Researcher: The target is large ribosomal subunit protein bL17: MRHRIAHRKLNMPVSHRKALLKSLACSLFINKRIKTSLARAKEAQKIIERIITISKKDDTASRRLAFSYLQSKEAVKALYSEELNPVRERNGGYTRIVKIGPRKGDGAEMAVLELVF

The starting nanobody, numbered sequentially along its chain, is: QVQLQESGGGLVQAGGSLRLSCAASGYTGIFQYMGWYRQAPGKEREFVAAIYLYGVTDYADSVKGRFTISRDNAKNTVYLQMNSLKPEDTAVYYCAASEYPDEPDAYWGQGTQVTVSS

In silico complex, binder last:
């Protein structure tokens, strides 16, 4: 049994939801795939694809705008890296979601959100 | 088994600074979420600051500009630099960490007391 205090939940206000989605976007650009709940994957996908569209131009303004979404220099560096060029060069369809079943604990439906190269 | 241990609390005069640390042991990965919460006597536990794996941060409005959260992934440790402390910052400060940032449950430390005198 884990040593978690199960009845002491994180109290996450609405502002936390924005930070959560930023974190998922950063993780995706750095790791190319992430595992999270299906609900969060769908929410993050919308933001991630907007950020990818912004990144098609590589200029100071686009990098500032991407940083405003991501708040992570490492993630912005990954987004504009040569490794992600094939993703940025696509005409849509930048990501996919694959369902992988419920997680232990709360039973949330889990998914993999990944970049399409 | 995962354990979180806070340190760095104590007594400090208003306007002073403290640096809290929280080290995690018994976890084989890197937490996606680490954060600080606080609870003053007679009040509910409230959010203070959070940091995600790649540097995304969030702060309660009451501490913005005064507190800075950071983490050291190699040590599985989160820090809270508290500057310009006020008597209303007096509370027990708790560290929290979670494997998934959207997971409702978290690992919690036992807390460290911070007391800010006038």
């Amino acid at each position: 049994m884990r040593h978690r205090i199960a009845h002491r939940k994180l109290n996450m206000p609405v502002s936390h939801r924005k930070a959560l989605l930023k974190s998922l976007a950063c993780s995706l650009f750095i790791n190319k795939r992430i595992k999270t709940s299906l609900a969060r994957a769908k929410e993050a996908q919308k933001i991630i694809e907007r950020i990818i569209t912004i990144s098609k131009k590589d200029d100071t303004a686009s990098r500032r705008l991407a940083f405003s979404y991501l708040q992570s220099k490492e993630a912005v560096k990954a987004l504009y890296s040569e490794e992600l060029n094939p993703v940025r060069e696509r005409n849509g369809g930048y990501t996919r979601i694959v369902k992988i079943g419920p997680r232990k604990g709360d039973g949330a439906e889990m998914a993999v959100l990944e970049l399409v190269f | 088994q995962v354990q979180l241990q806070e340190s760095g609390g104590g007594l400090v005069q208003a306007g002073g600074s403290l640096r809290l640390s929280c080290a995690a042991s018994g976890y084989t990965g890197i937490f996606q979420y680490m954060g600080w919460y606080r609870q003053a006597p007679g009040k509910e536990r409230e959010f203070v600051a959070a940091i995600y794996l790649y540097g995304v941060t969030d702060y309660a409005d009451s501490v913005k500009g005064r507190f800075t959260i950071s983490r050291d992934n190699a040590k599985n440790t989160v820090y809270l630099q508290m500057n310009s402390l006020k008597p209303e910052d007096t509370a027990v400060y708790y560290c929290a960490a979670s494997e998934y940032p959207d997971e409702p449950d978290a690992y919690w430390g036992q807390g460290t007391q911070v007391t800010v005198s006038s």

Modeller: Nothing here is measured; every structure and every effect on binding is a computed prediction.

Researcher: What is the net effect on binding of Y52W+Y54V, both in CDR2?

Modeller: A predicted gain, so this mutant becomes the reference. W52 keeps the tyrosine's contacts with target A19, L20 and S23 and also reaches H16, which gains a hydrogen bond from binder Y33. V54 gives up the tyrosine's hydrogen bonds to target N31 and S72 and rests against S23 and C26. The broader ring and compact valine may fit this helical surface better, though this mutant alone cannot divide the credit.

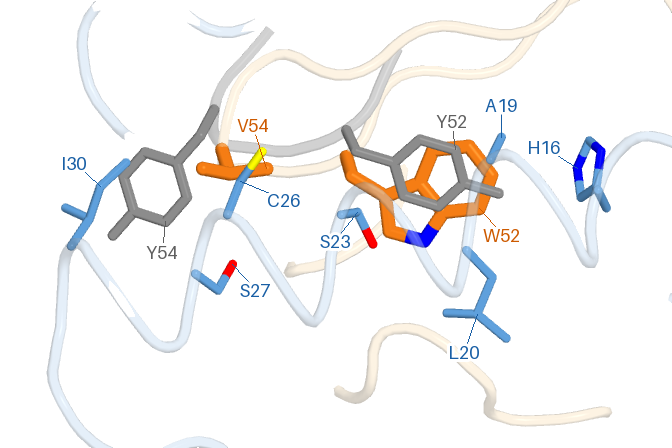
Y52W+Y54V near target H16, A19, L20, S23 and C26, with old side chains gray, new ones orange and target residues blue. Only one of the repeated predictions is pictured each time, with dashes for its possible hydrogen bonds; the description keeps to bonds found in a majority of the models.

Researcher: Is Y100T+P101R, in CDR3, likely to make the binder stickier?

Modeller: No, it is predicted to be less sticky. Y100 lies against target K35, R103 and M110, whereas threonine finds no lasting partner. R101 retains the proline's contact with target L24, adds L20 and hydrogen-bonds to S27. Those additions may not repay the loss of the ring or of proline's rigidity.

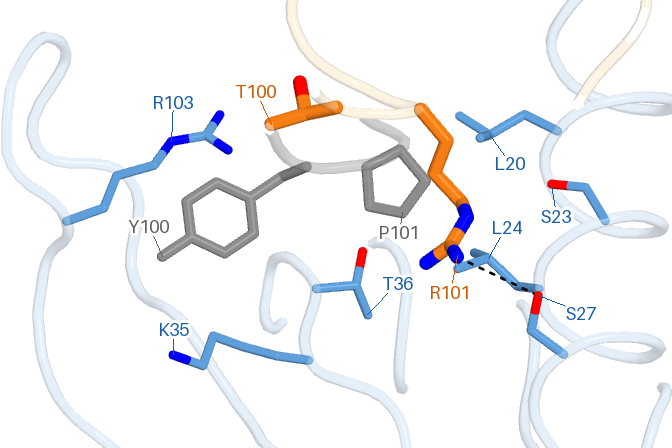
Y100T+P101R beside target L20, L24, S27, K35 and R103.

Researcher: True or false: V56Y, in CDR2, makes a weaker binder.

Modeller: True, it is predicted to be much weaker. V56 nestles against target A19, K22 and S23, and with tyrosine the model cannot place the binder reliably. A large ring probably lacks room so close to the helix.

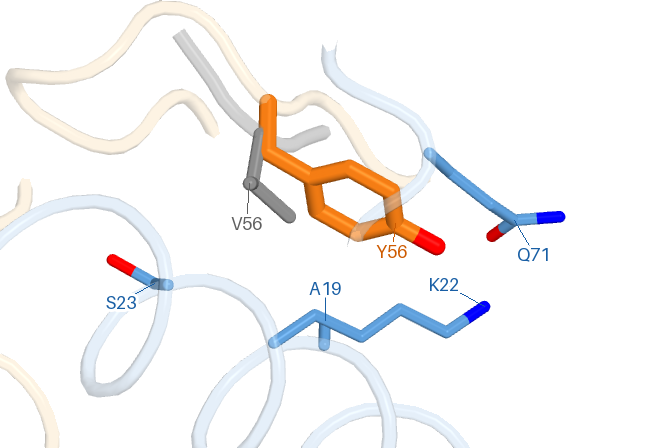
V56Y next to target A19, K22 and S23.

Researcher: Up, down or flat: how does D102E+P104G in CDR3 affect binding?

Modeller: Sharply down in the prediction. D102 hydrogen-bonds to target T36 and S37 and forms a salt bridge with R103. P104 touches target D106 and makes a backbone hydrogen bond with L10. The mutant has no dependable bound arrangement. Glutamate may overshoot the aspartate's partners, or glycine may loosen the loop.

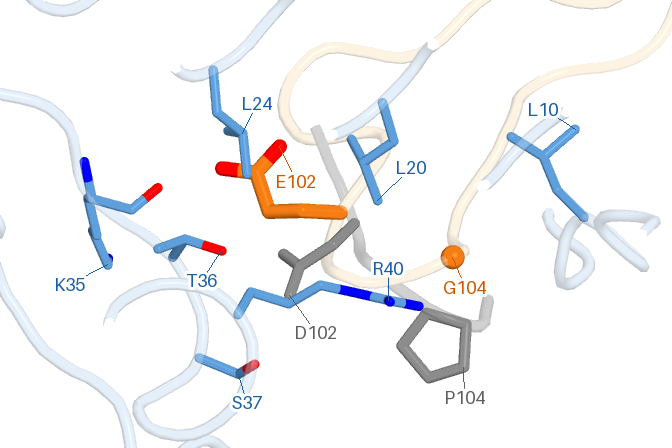
D102E+P104G among target L10, L20, T36, S37 and R40.

Researcher: Is W52L better, worse or the same as the reference?

Modeller: Far worse, by prediction. W52 spans target H16, A19, L20 and S23, while leucine leaves the binder's placement uncertain. Being hydrophobic seems insufficient here; the site appears to need a broad, flat ring.

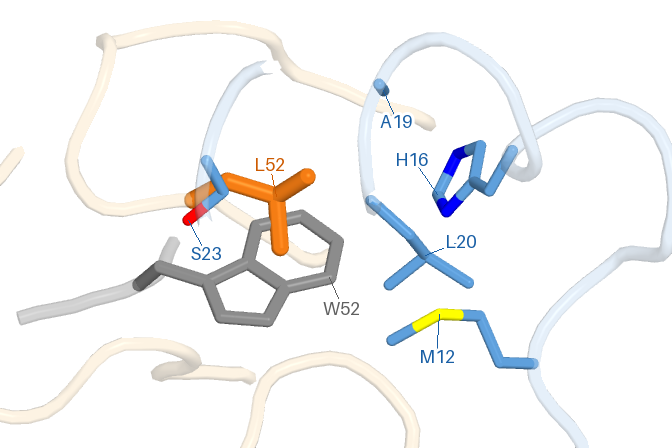
W52L facing target H16, A19, L20 and S23.

Researcher: What is the net effect of W52Y+E103D, in CDR2 and CDR3?

Modeller: Essentially none is predicted, so the reference stays. Y52 no longer reaches target H16, and binder Y33 loses its hydrogen bond there. D103 touches target R103 just as the glutamate does. Binder D105 gains a salt bridge with target K9, which may offset the losses.

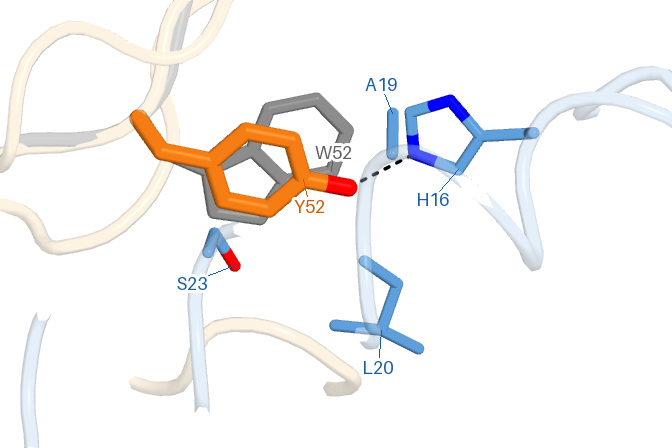
W52Y beside target H16, A19, L20 and S23.

Researcher: Is Y33W+D58Q, in CDR1 and CDR2, likely to make it stickier?

Modeller: No, the model expects it to be less sticky. Y33 contacts target L10 and hydrogen-bonds to H16, but tryptophan, lacking the hydroxyl, only grazes H16. Q58 hydrogen-bonds to target S15 in place of the aspartate's bond to H16. Binder F47 also loses H16, so a poorer hold on that histidine is a plausible cause.

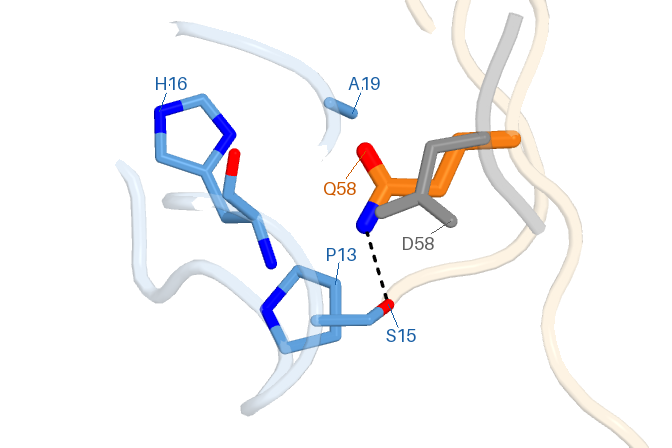
D58Q near target P13, S15, H16 and A19.

Researcher: True or false: V54M weakens binding.

Modeller: True, the computed binding is weaker. Methionine leaves the valine's place at target S23 and C26 and extends to S27 and I30, while binder Y100 loses touch with target K35. The longer, flexible chain may simply fit less snugly.

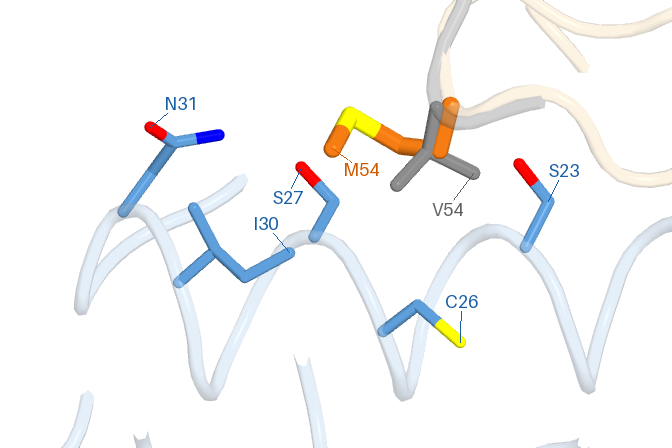
V54M alongside target S23, C26, S27 and I30.

Researcher: Up, down or flat for D105H, in CDR3?

Modeller: Up, the model predicts, and this becomes the reference. D105 touches target H7 and R8 and hydrogen-bonds to the backbone of K9, whereas histidine has no consistent partner. The binder shifts position, and its P104 and A106 lose backbone hydrogen bonds to target L10 and R8. These contacts do not explain the gain.

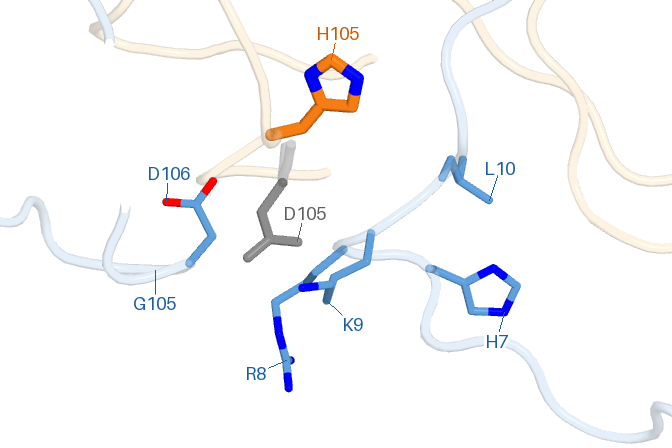
D105H near target H7, R8, K9 and L10.

Researcher: Is Y100P better, worse or the same?

Modeller: It is predicted to be far worse. Proline keeps none of the tyrosine's contacts with target K35, R103 and M110. The binder shifts, and its P101 comes away from target L24. As with the earlier threonine mutant, this suggests a ring is needed to lie along those long side chains, though proline may also distort the loop.

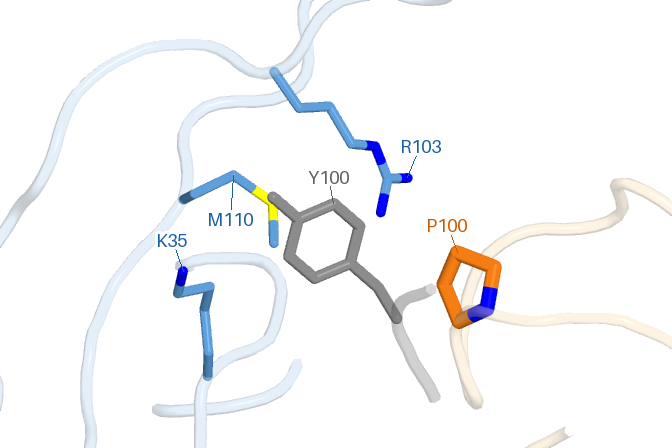
Y100P opposite target K35, R103 and M110.

Researcher: What is the net effect of W52Y alone?

Modeller: A predicted loss. Tyrosine still covers target A19, L20 and S23 but misses H16. Binder Y33 loses its hydrogen bond to H16, and binder F47 parts from target P13. Tryptophan seems to support this whole patch. The earlier neutral result included E103D and a reference with D105, so the cost may depend on context.

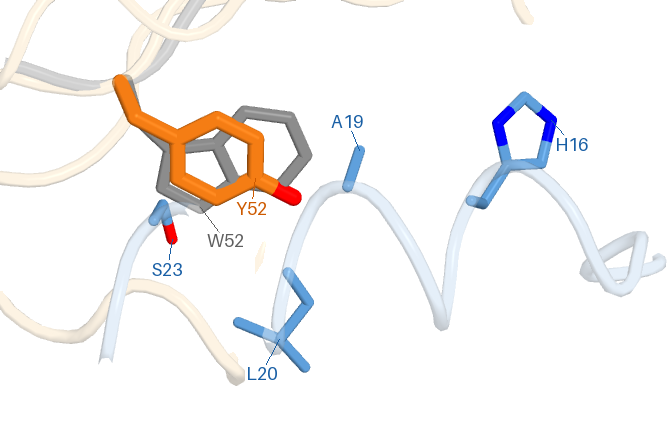
W52Y against target H16, A19, L20 and S23.

Researcher: Is W52Y+V54Y likely to make it stickier?

Modeller: No, it is expected to be far less sticky. Y54 regains its starting hydrogen bonds to target N31 and S72, but the binder shifts, and both Y52 and Y33 lose contact with target H16. The drop exceeds that of W52Y alone, so bulk at 54 probably carries its own cost despite the extra bonds.

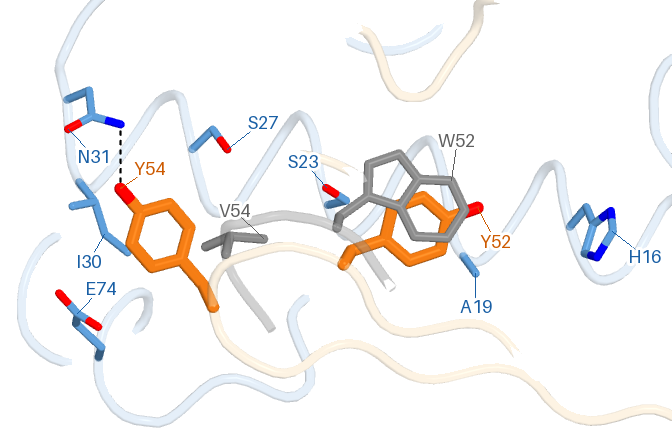
W52Y+V54Y with target H16, A19, S23, S27, I30 and N31.

Researcher: True or false: W52L+D58S makes a weaker binder.

Modeller: True, much weaker in the model, which finds no trustworthy way to seat it. The mutations remove both the tryptophan's broad face and the aspartate that hydrogen-bonds to target S15 and H16. W52L alone is already very damaging in the earlier reference, so this says little about serine at 58.

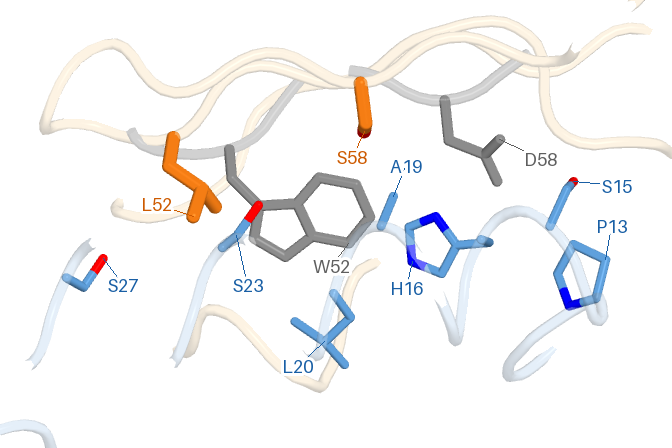
W52L+D58S around target S15, H16, A19, L20 and S23.

Researcher: Up, down or flat for Y59F, in CDR2?

Modeller: Flat, by prediction, and the reference is unchanged. Either ring only brushes target S15, so the hydroxyl appears to contribute little.

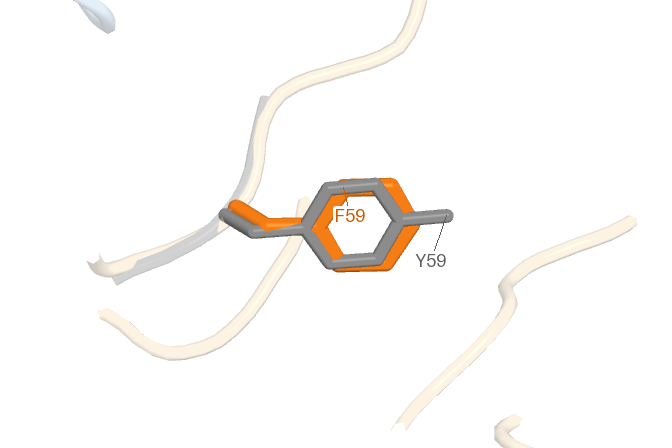
Y59F, with no target residue near enough to be drawn.

Researcher: Is E103R better, worse or the same?

Modeller: About the same in the model, so it is not carried forward. The glutamate sits near the like-charged target D106. Arginine contacts target G105 and D106 and hydrogen-bonds to the backbone of K104, but it also lies against the target's own R103. One repulsion seems to be traded for another.

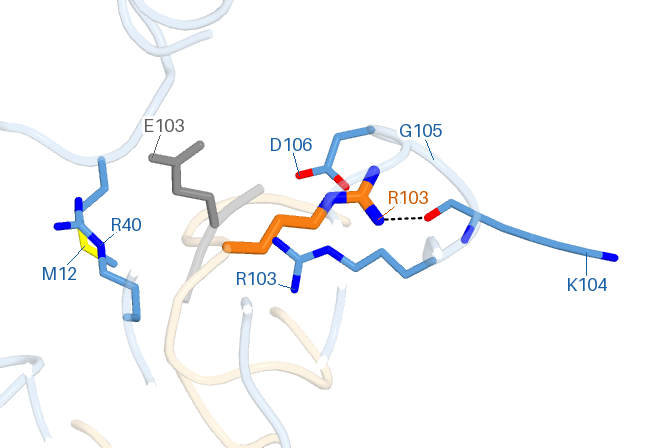
Binder E103R beside target R103, K104, G105 and D106.

Researcher: What is the net effect of V54N?

Modeller: A large predicted loss. Asparagine hydrogen-bonds to the side chain and backbone of target S23 but abandons the valine's contact with C26. Burying an amide costs it its bonds to water, which the new ones may not repay. Together with methionine and tyrosine, this suggests 54 should be both compact and nonpolar.

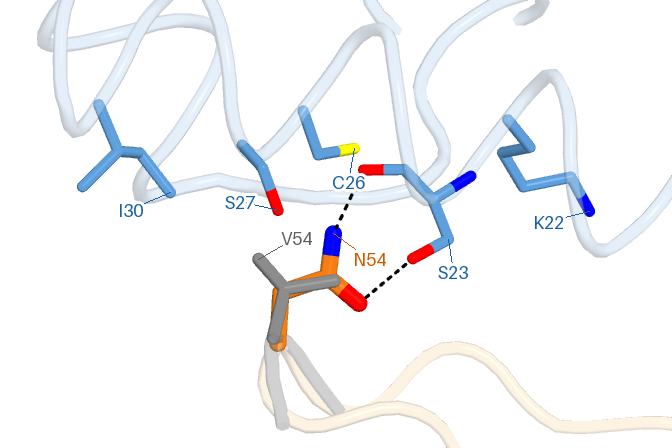
V54N next to target K22, S23, C26 and S27.

Researcher: Is T57N, in CDR2, likely to make it stickier?

Modeller: No, the prediction is less sticky. Both threonine and asparagine make only glancing contact with target A19, so local contacts do not account for it. Binder framework residues Y37 and W108 lose target L10, which may point to an indirect effect on how the nanobody sits.

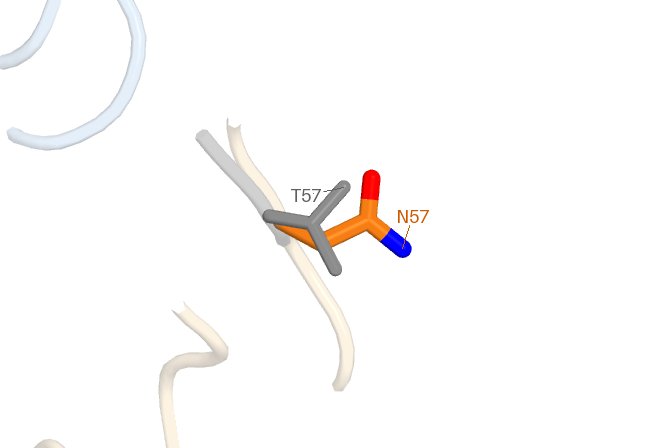
T57N, with no target residue within drawing range.

Researcher: True or false: P104Y, in CDR3, weakens binding.

Modeller: False, it is predicted to bind far more strongly and becomes the reference. Proline touches target D106, whereas tyrosine lies against M12 and H16. Binder Y37 and F47 also gain contact with M12, and W52 adds a hydrogen bond to target S23. The new ring probably completes an aromatic cluster around the methionine, sheltering its hydrophobic side chain.

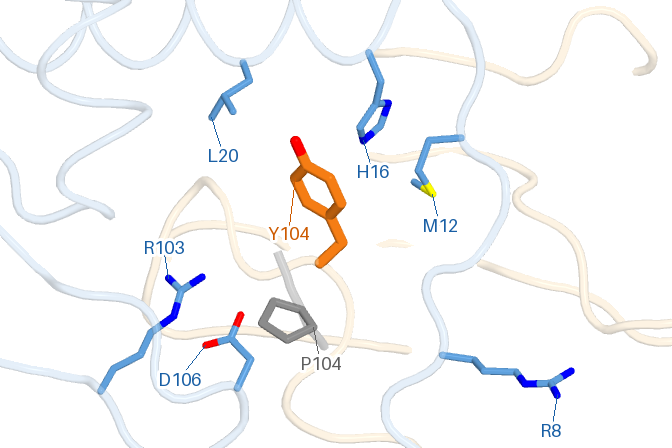
P104Y among target M12, H16, L20 and D106.

Researcher: Which design is best overall?

Modeller: That one, carrying Y52W+Y54V+P104Y+D105H. Its predicted binding is far better than the start's, and the interface is modelled with confidence. Its sequence is: QVQLQESGGGLVQAGGSLRLSCAASGYTGIFQYMGWYRQAPGKEREFVAAIWLVGVTDYADSVKGRFTISRDNAKNTVYLQMNSLKPEDTAVYYCAASEYPDEYHAYWGQGTQVTVSS

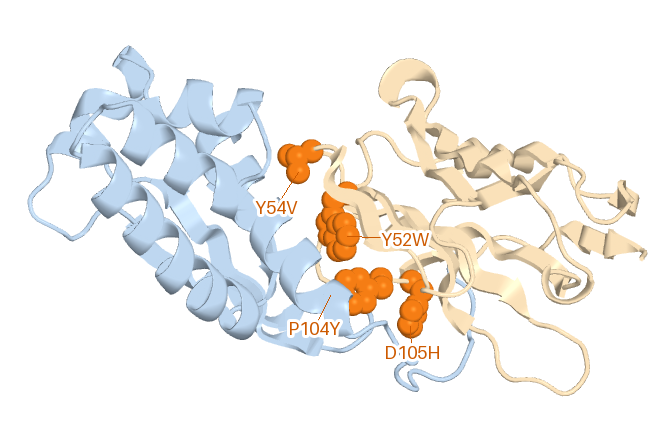
The whole final complex, with the target pale blue, the binder pale orange and side chains that differ from the start as orange spheres.

Researcher: What does this target want from a binder?

Modeller: The predictions favor aromatic cover for target M12 and H16, supplied by binder Y104, W52, F47, Y37 and Y33, with Y33 and D58 hydrogen-bonding to the histidine. Along the helical surface from target A19 to S27, they favor tryptophan at 52 flanked by compact, nonpolar valines at 54 and 56.

In CDR3, they favor tyrosine at 100 against target K35, R103 and M110. They also support keeping D102 for its bonds to target T36, S37 and R103, although it is never mutated alone. Histidine is preferred to aspartate at 105, for unclear reasons, while 59 and 103 tolerate the substitutions tried.

They argue against a smaller side chain at 52, bulk at 54 or 56, asparagine at 54 or 57, and loss of the ring at 100. Extra hydrogen bonds do not appear to make up for a poorer fit.